The starting design was a 79-residue helical minibinder directed at the ATPase inhibitor subunit zeta from Azospirillaceae.

Target sequence: MHRTIGKEGDMRHCLYEATEYNVVARRNLLLGLSVGRALGLDPADLDGFAAEVIAADHEQPGHDDVLAHIAGWMERRGRPAAGRDLTALLVEAQRTARLHFAATD

Starting design: NRRRRIIQRKFRRLLRFLKRLLKLARKSPSREKLAEMLMKLVRDVKRRLKNPEYRKKLSKEDIEAFKELEKEVKEFVAQ

Folding the sequences together gives this model.
């Protein structure tokens, strides 16, 4: 009926489109969003945090530098990782990312 | 040898992400926030490239591609 209202999530949409080429990049996006929400980050900061998680995954094989980046960020902001299982969040993000690629391609 | 190839693939994946994000940012209503994000990410990568143990695992072509991307991002931010 009416024209589309709101541009909320435009940055989020850009990150989804920027990661559609690779399941690991999408996993890192989902992991960053999941962790950022669990930490209670303001919605305005979620996309920036997720982009940093995506960009952290480049110096070593595997995913350890991604998890270390998140842990370091939490410590620098005074938000300790206590009670959070980052590995479990990564496993779930991987599962979800694989479903995204299986459904769309 | 195999570890080097994996790291090169990860670096190219990162470059592809940044290039795609820049392309999207040019037409986005969130241009200013995306410009700030892109500049921060590029600065972070540049800082990590100062580590010689990491830099030596990358090809000359990969490093040159990043430098071209950095130039493009700086031009975009300046607009």
């Amino acid at each position: 009926m009416h024209r589309t209202i709101g541009k909320e999530g435009d940055m989020r949409h850009c990150l989804y489109e920027a990661t559609e080429y690779n399941v690991v990049a999408r996993r890192n996006l989902l992991l960053g969003l999941s962790v950022g929400r669990a930490l209670g980050l303001d919605p305005a900061d979620l996309d920036g945090f997720a982009a940093e998680v995506i960009a952290a995954d480049h110096e070593q094989p595997g995913h350890d530098d991604v998890l270390a980046h998140i842990a370091g960020w939490m410590e620098r902001r005074g938000r300790p990782a206590a009670g959070r299982d980052l590995t479990a969040l990564l496993v779930e993000a991987q599962r979800t990312a694989r479903l995204h690629f299986a459904a769309t391609d | 040898n195999r570890r080097r190839r994996i790291i090169q693939r990860k670096f190219r994946r990162l470059l592809r992400f940044l290039k795609r994000l820049l392309k999207l940012a040019r037409k986005s209503p969130s241009r200013e926030k995306l410009a700030e994000m892109l500049m921060k990410l590029v600065r972070d990568v540049k800082r990590r490239l100062k580590n010689p143990e990491y830099r030596k695992k990358l090809s000359k072509e990969d490093i040159e591609a990043f430098k071209e991307l950095e130039k493009e991002v700086k031009e975009f931010v300046a607009q």

The binder's first helix lay along the target, with Lys10 and Arg13 forming salt bridges to target Asp57, and Leu14, Phe17, Leu21 and Leu24 covering a largely nonpolar surface that included target Cys14, Leu15, Ala18, Ile54 and Ala55. The following loop met target Asp10, the second helix ran from target Met11 past Glu52 to Glu59, and the third reached target His58 and Glu59. All structures and effects on binding described here are a model's predictions, presumably reasonable estimates but not measurements.

## Mutant 1: Tyr54→Phe

Tyr54→Phe left predicted affinity essentially unchanged from the starting design. In the third helix, tyrosine had hydrogen-bonded to the backbone and side chain of target His58. Phenylalanine lost these bonds but still rested against target His58 and Glu59, suggesting that the hydroxyl added little. The starting design was kept.

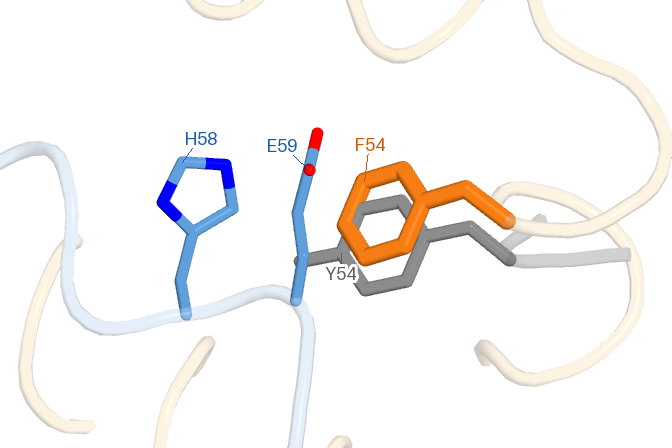
Tyr54→Phe beside target His58 and Glu59, with the old side chain in gray, the new one in orange and target residues in blue. In every panel, a dashed line is a polar contact in that particular model; only those that persist from model to model count as bonds in the text.

## Mutant 2: Arg48→Ser

Predicted affinity increased with Arg48→Ser. The second-helix arginine had touched target His58 and formed a salt bridge with target Glu59. Serine stayed in contact and hydrogen-bonded to both, while binder Lys10 gained a contact with target Pro61. A short polar side chain may fit this edge better than a long, flexible one, even without a complementary charge. This mutant became the best design so far and the parent of those that followed.

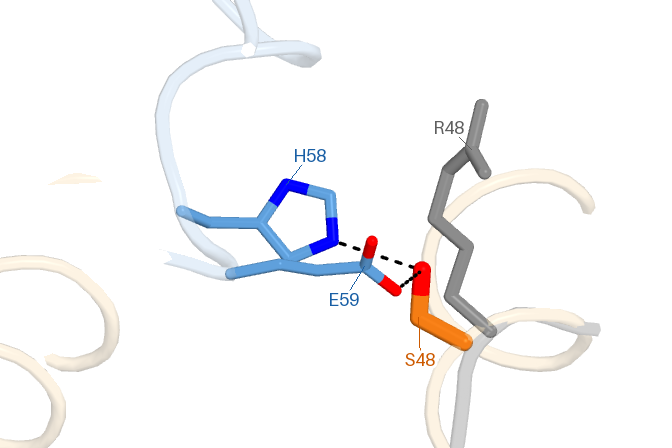
Arg48→Ser with target His58 and Glu59.

## Mutant 3: Arg3→Met

Arg3→Met made no appreciable difference to predicted affinity. Near the start of the first helix, both side chains leaned on target Pro61, although binder Lys10 lost its contact with that proline. A stretch of nonpolar side chain apparently served with or without a charged tip. Arg3 was retained.

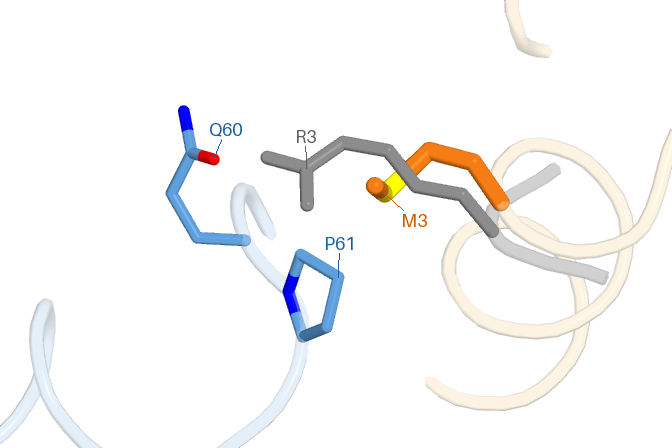
Arg3→Met near target Gln60 and Pro61.

## Mutant 4: Leu14→Val

With Leu14→Val, predicted affinity decreased sharply. Leucine had reached from the first helix to target Ala55 and His58, whereas valine met target Tyr21 in a rearranged complex. Being shorter and β-branched, valine probably could not fill the same space, and it is also less suited to a helix. The mutation was discarded.

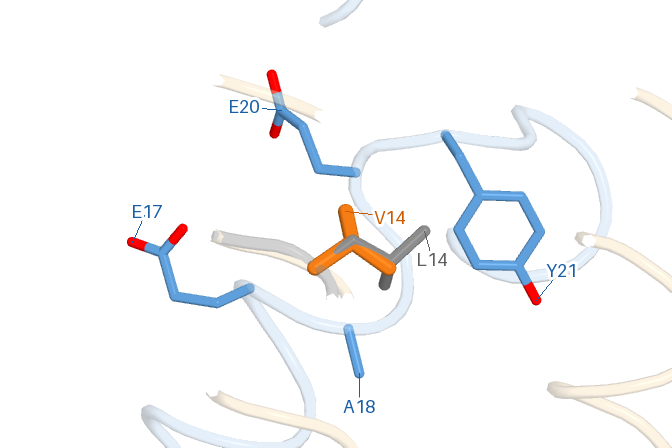
Leu14→Val near target Glu17, Ala18, Glu20 and Tyr21, with the old binder superimposed on the new pose.

## Mutant 5: Phe17→Tyr

Phe17→Tyr decreased predicted affinity. The first-helix phenylalanine had nestled among target Leu15, Ala18, Thr19, Tyr21 and Ile54. The mutant docked differently, with tyrosine hydrogen-bonding to target His13 and touching target Cys14 and Glu17. The original, largely nonpolar site may have offered neither room nor a partner for a hydroxyl. Phe17 stayed.

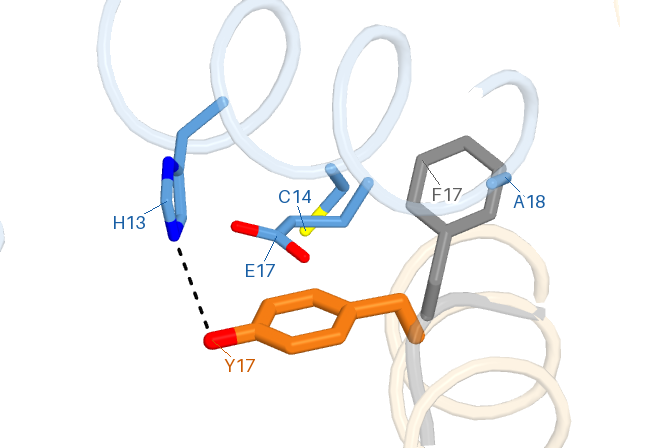
Phe17→Tyr near target His13, Cys14, Glu17 and Ala18, with the old binder superimposed on the new pose.

## Mutant 6: Ser28→Asn

Predicted affinity held steady after Ser28→Asn. This loop residue exchanged a hydrogen bond to target Asp10 for contact with target Cys14. Elsewhere, binder Phe17 gained a backbone hydrogen bond to target Tyr21, while binder Pro29 lost contact with target Asp10 and binder Lys10 eased away from target Gln60 and Pro61. The serine's bond seemed dispensable, but the mutation was not adopted.

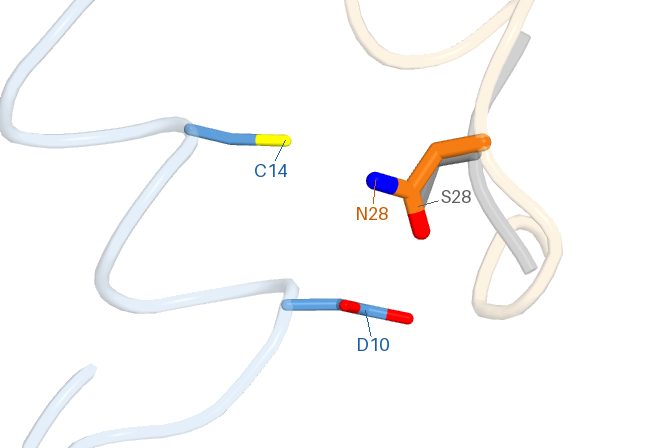
Ser28→Asn with target Asp10 and Cys14.

## Mutant 7: Arg16→Trp

Arg16→Trp had little effect on predicted affinity. Tryptophan lay against target Tyr21 just as the first-helix arginine had, so the larger ring found no additional partner. Binder Arg20 meanwhile traded its contact with that tyrosine for a salt bridge to target Glu17. Arg16 was kept.

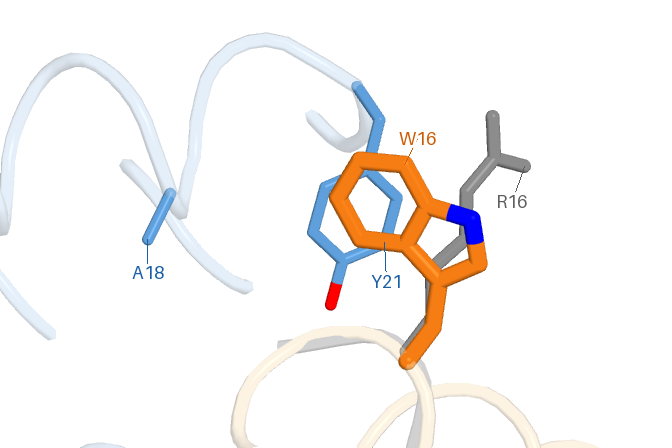
Arg16→Trp beside target Ala18 and Tyr21.

## Mutant 8: Leu21→Tyr

A large decrease in predicted affinity followed Leu21→Tyr. Leucine had fitted between target Cys14, Leu15 and Ala18, in the nonpolar stretch beneath the first helix. The mutant could not be placed reliably on the target, so its contacts were uncertain. A bulky, rigid ring with a polar tip plausibly did not fit this site, and Leu21 was retained.

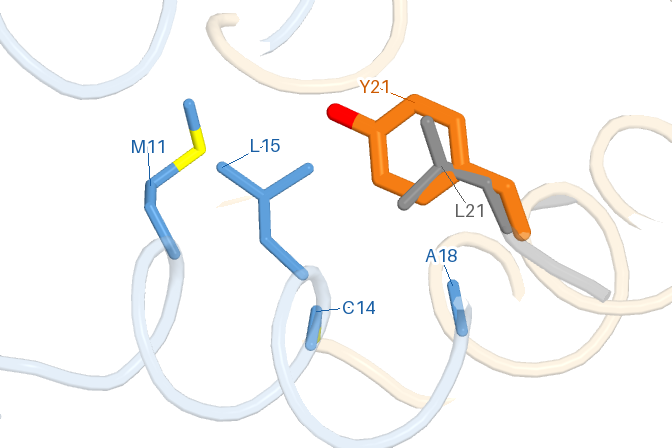
Leu21→Tyr near target Met11, Cys14, Leu15 and Ala18, with the mutant superimposed on the earlier design's pose.

## Mutant 9: Leu34→Met

Leu34→Met neither increased nor decreased predicted affinity noticeably. Methionine preserved this second-helix position's contacts with target Met11 and Cys14, as might be expected of a flexible nonpolar residue of similar size. Binder Ile7 lost touch with target Glu59, and binder Met37 with target Asp47. The mutation was not carried forward.

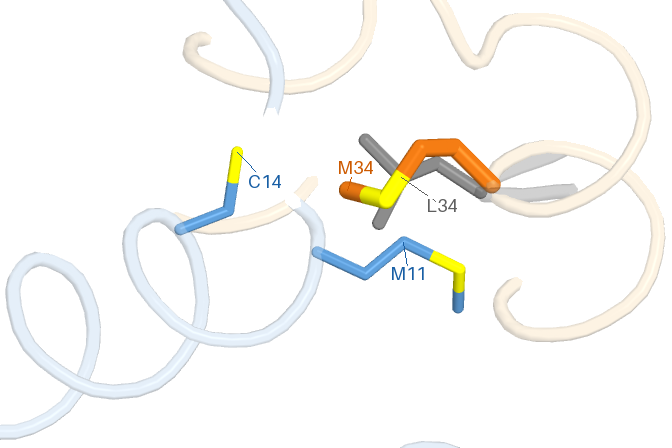
Leu34→Met against target Met11 and Cys14.

## Mutant 10: Ser28→Phe

Predicted affinity was about the same with Ser28→Phe. Like asparagine, phenylalanine gave up the hydrogen bond to target Asp10 and touched target Cys14. Binder Pro29 and Ser30 also let go of that aspartate, and binder Met37 of target Asp47. Tolerance of such different side chains suggested that this loop position contributed little. Ser28 remained.

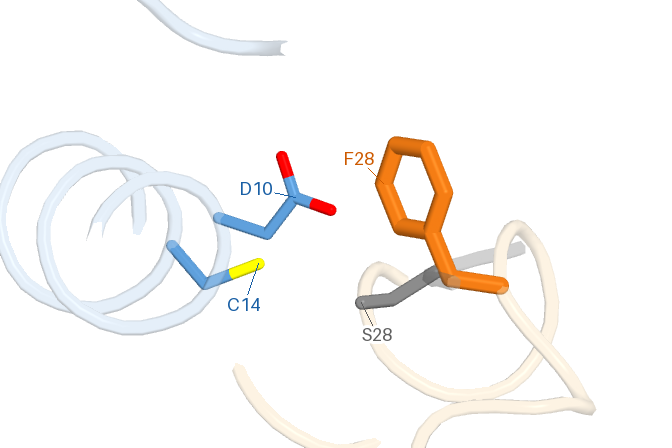
Ser28→Phe with target Asp10 and Cys14.

## Mutant 11: Leu24→Met

Leu24→Met produced no clear shift in predicted affinity. Late in the first helix, leucine had covered target Cys14, Glu17 and Ala18, and methionine kept all but the alanine. Binder Ile7 and Lys10 also shed some contacts along target Glu59 to Pro61. An exact fit seemed unnecessary here, and Leu24 was kept.

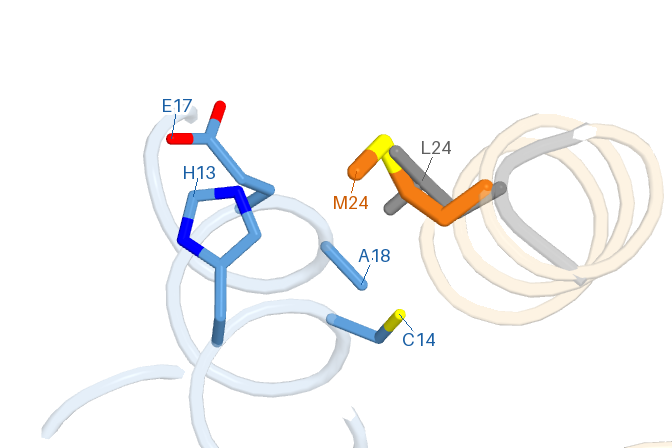
Leu24→Met near target His13, Cys14, Glu17 and Ala18.

## Mutant 12: Arg20→Val

After Arg20→Val, predicted affinity stayed level. The first-helix arginine had formed a salt bridge with target Glu20, hydrogen-bonded to the backbone of target Glu17 and touched target Ala18 and Tyr21. Valine reached only Ala18, which binder Leu24 no longer contacted. These losses did not account for the neutral result, though exposed polar bonds often yield little because water competes for them. Arg20 was retained.

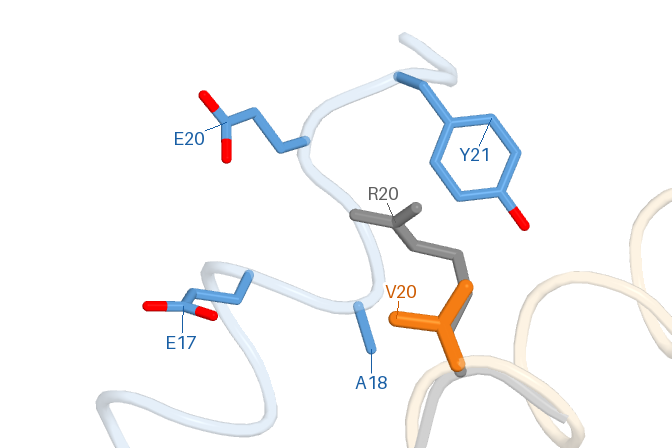
Arg20→Val near target Glu17, Ala18, Glu20 and Tyr21.

## Mutant 13: Asp44→Arg

Asp44→Arg increased predicted affinity. The second-helix aspartate had held a negative charge close to target Glu52. Arginine formed a salt bridge with that glutamate, extended over target Ala55 and Ala56, and hydrogen-bonded to target His69, while binder Arg13 lost its interactions with target Tyr21. Relief of repulsion and the new contacts probably both helped, although their shares could not be separated. This mutant, which also carried Ser48, became the best design so far.

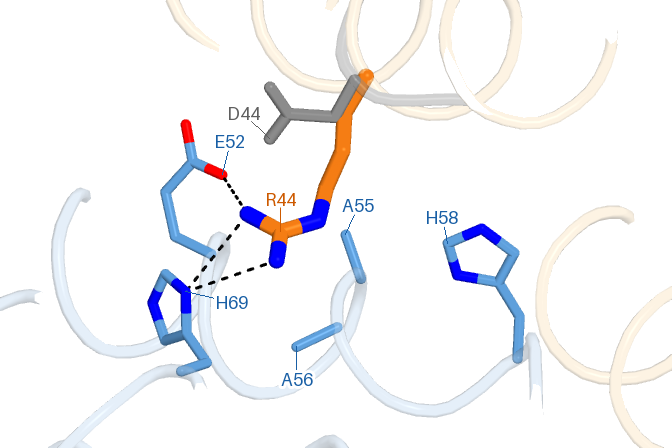
Asp44→Arg with target Glu52, Ala55, Ala56, His58 and His69.

## Mutant 14: Arg13→Gln

Relative to the new best design, Arg13→Gln left predicted affinity much as it was. The first-helix arginine had touched target Asn22 and Val24 and formed a salt bridge with target Asp57. Glutamine instead hydrogen-bonded to target Asn22 and made a backbone hydrogen bond with target Tyr21, and binder Met37 gained contact with target Leu15. These gains may have offset the lost salt bridge. The mutation was not adopted.

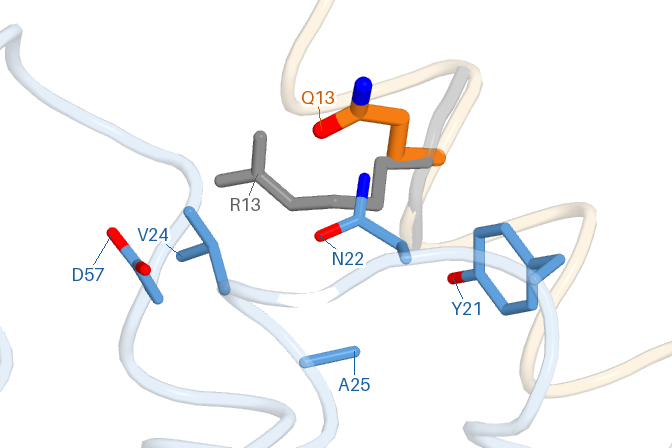
Arg13→Gln among target Tyr21, Asn22, Val24, Ala25 and Asp57.

## Mutant 15: Lys27→Phe

No real change in predicted affinity came from Lys27→Phe. At the end of the first helix, neither side chain made a lasting contact with the target, so the aromatic ring apparently had nothing to bury itself against. Lys27 stayed.

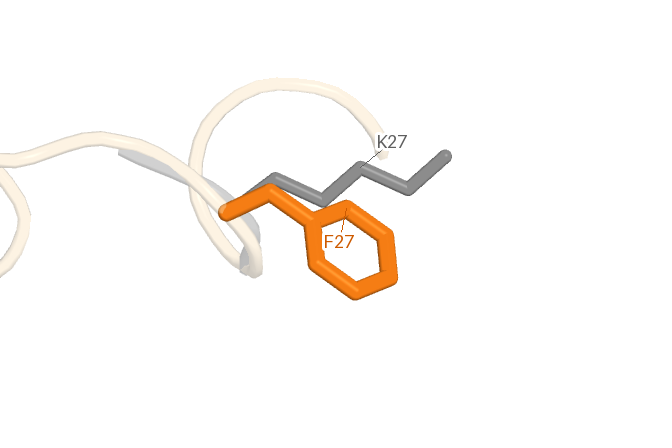
Lys27→Phe, with no target residue close enough to be drawn.

## Mutant 16: Leu24→Glu

Leu24→Glu left predicted affinity roughly unchanged. Like methionine, glutamate touched target Cys14 and Glu17 but not Ala18, and binder Lys10 lost some contact with target Gln60 and Pro61. The new carboxylate lay near that of target Glu17 without an evident penalty, perhaps because water could screen the charges at this edge. Leu24 was retained.

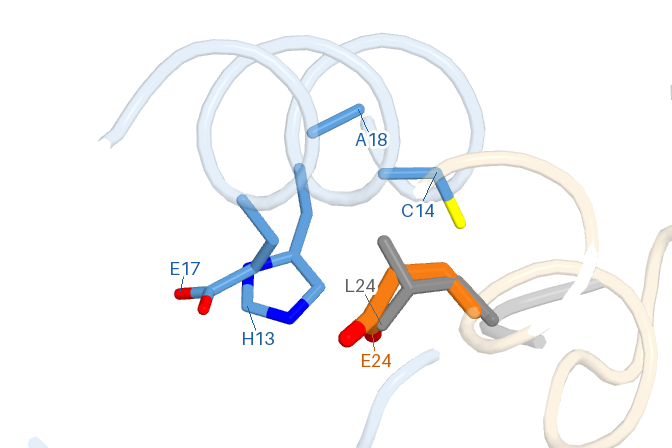
Leu24→Glu near target His13, Cys14, Glu17 and Ala18.

## Final design

The best design overall was mutant 13, which combined Arg48→Ser and Asp44→Arg. Its predicted affinity was higher than that of the starting design, and its interface was modelled with confidence.

Final design: NRRRRIIQRKFRRLLRFLKRLLKLARKSPSREKLAEMLMKLVRRVKRSLKNPEYRKKLSKEDIEAFKELEKEVKEFVAQ

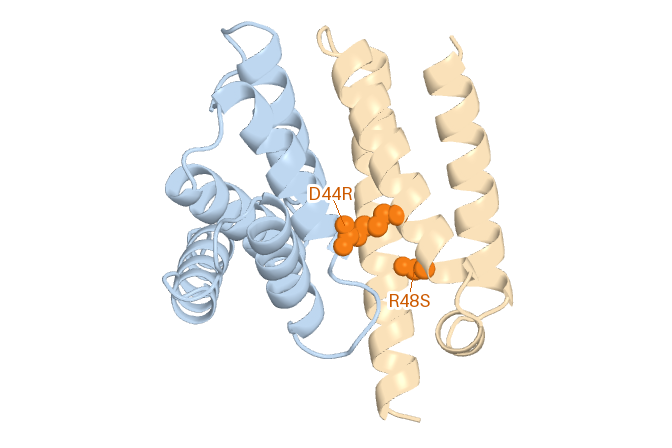
The whole final complex, with the target in pale blue, the binder in pale orange and the side chains that differ from the start as orange spheres.

## What the predictions favored

The predictions favored a closely fitted nonpolar core on the binder's first helix: Leu14 against target Ala55 and His58, Phe17 among target Leu15, Ala18, Thr19 and Ile54, and Leu21 against target Cys14, Leu15 and Ala18. Binder Lys10 paired with target Asp57 in both the starting and final designs, but it was never mutated, so its importance was untested.

The gains came from the second helix, where the predictions favored a long, positive side chain at position 44, facing target Glu52, and a small hydrogen-bonding one at position 48, beside target His58 and Glu59. Binder positions 3, 13, 16, 20, 24, 27, 28, 34 and 54 accepted the substitutions tried without benefit, even when a salt bridge or hydrogen bond was lost. The features to avoid, according to the predictions, were a shorter, β-branched residue at binder position 14, tyrosine at 17 or 21, and an acidic residue at 44.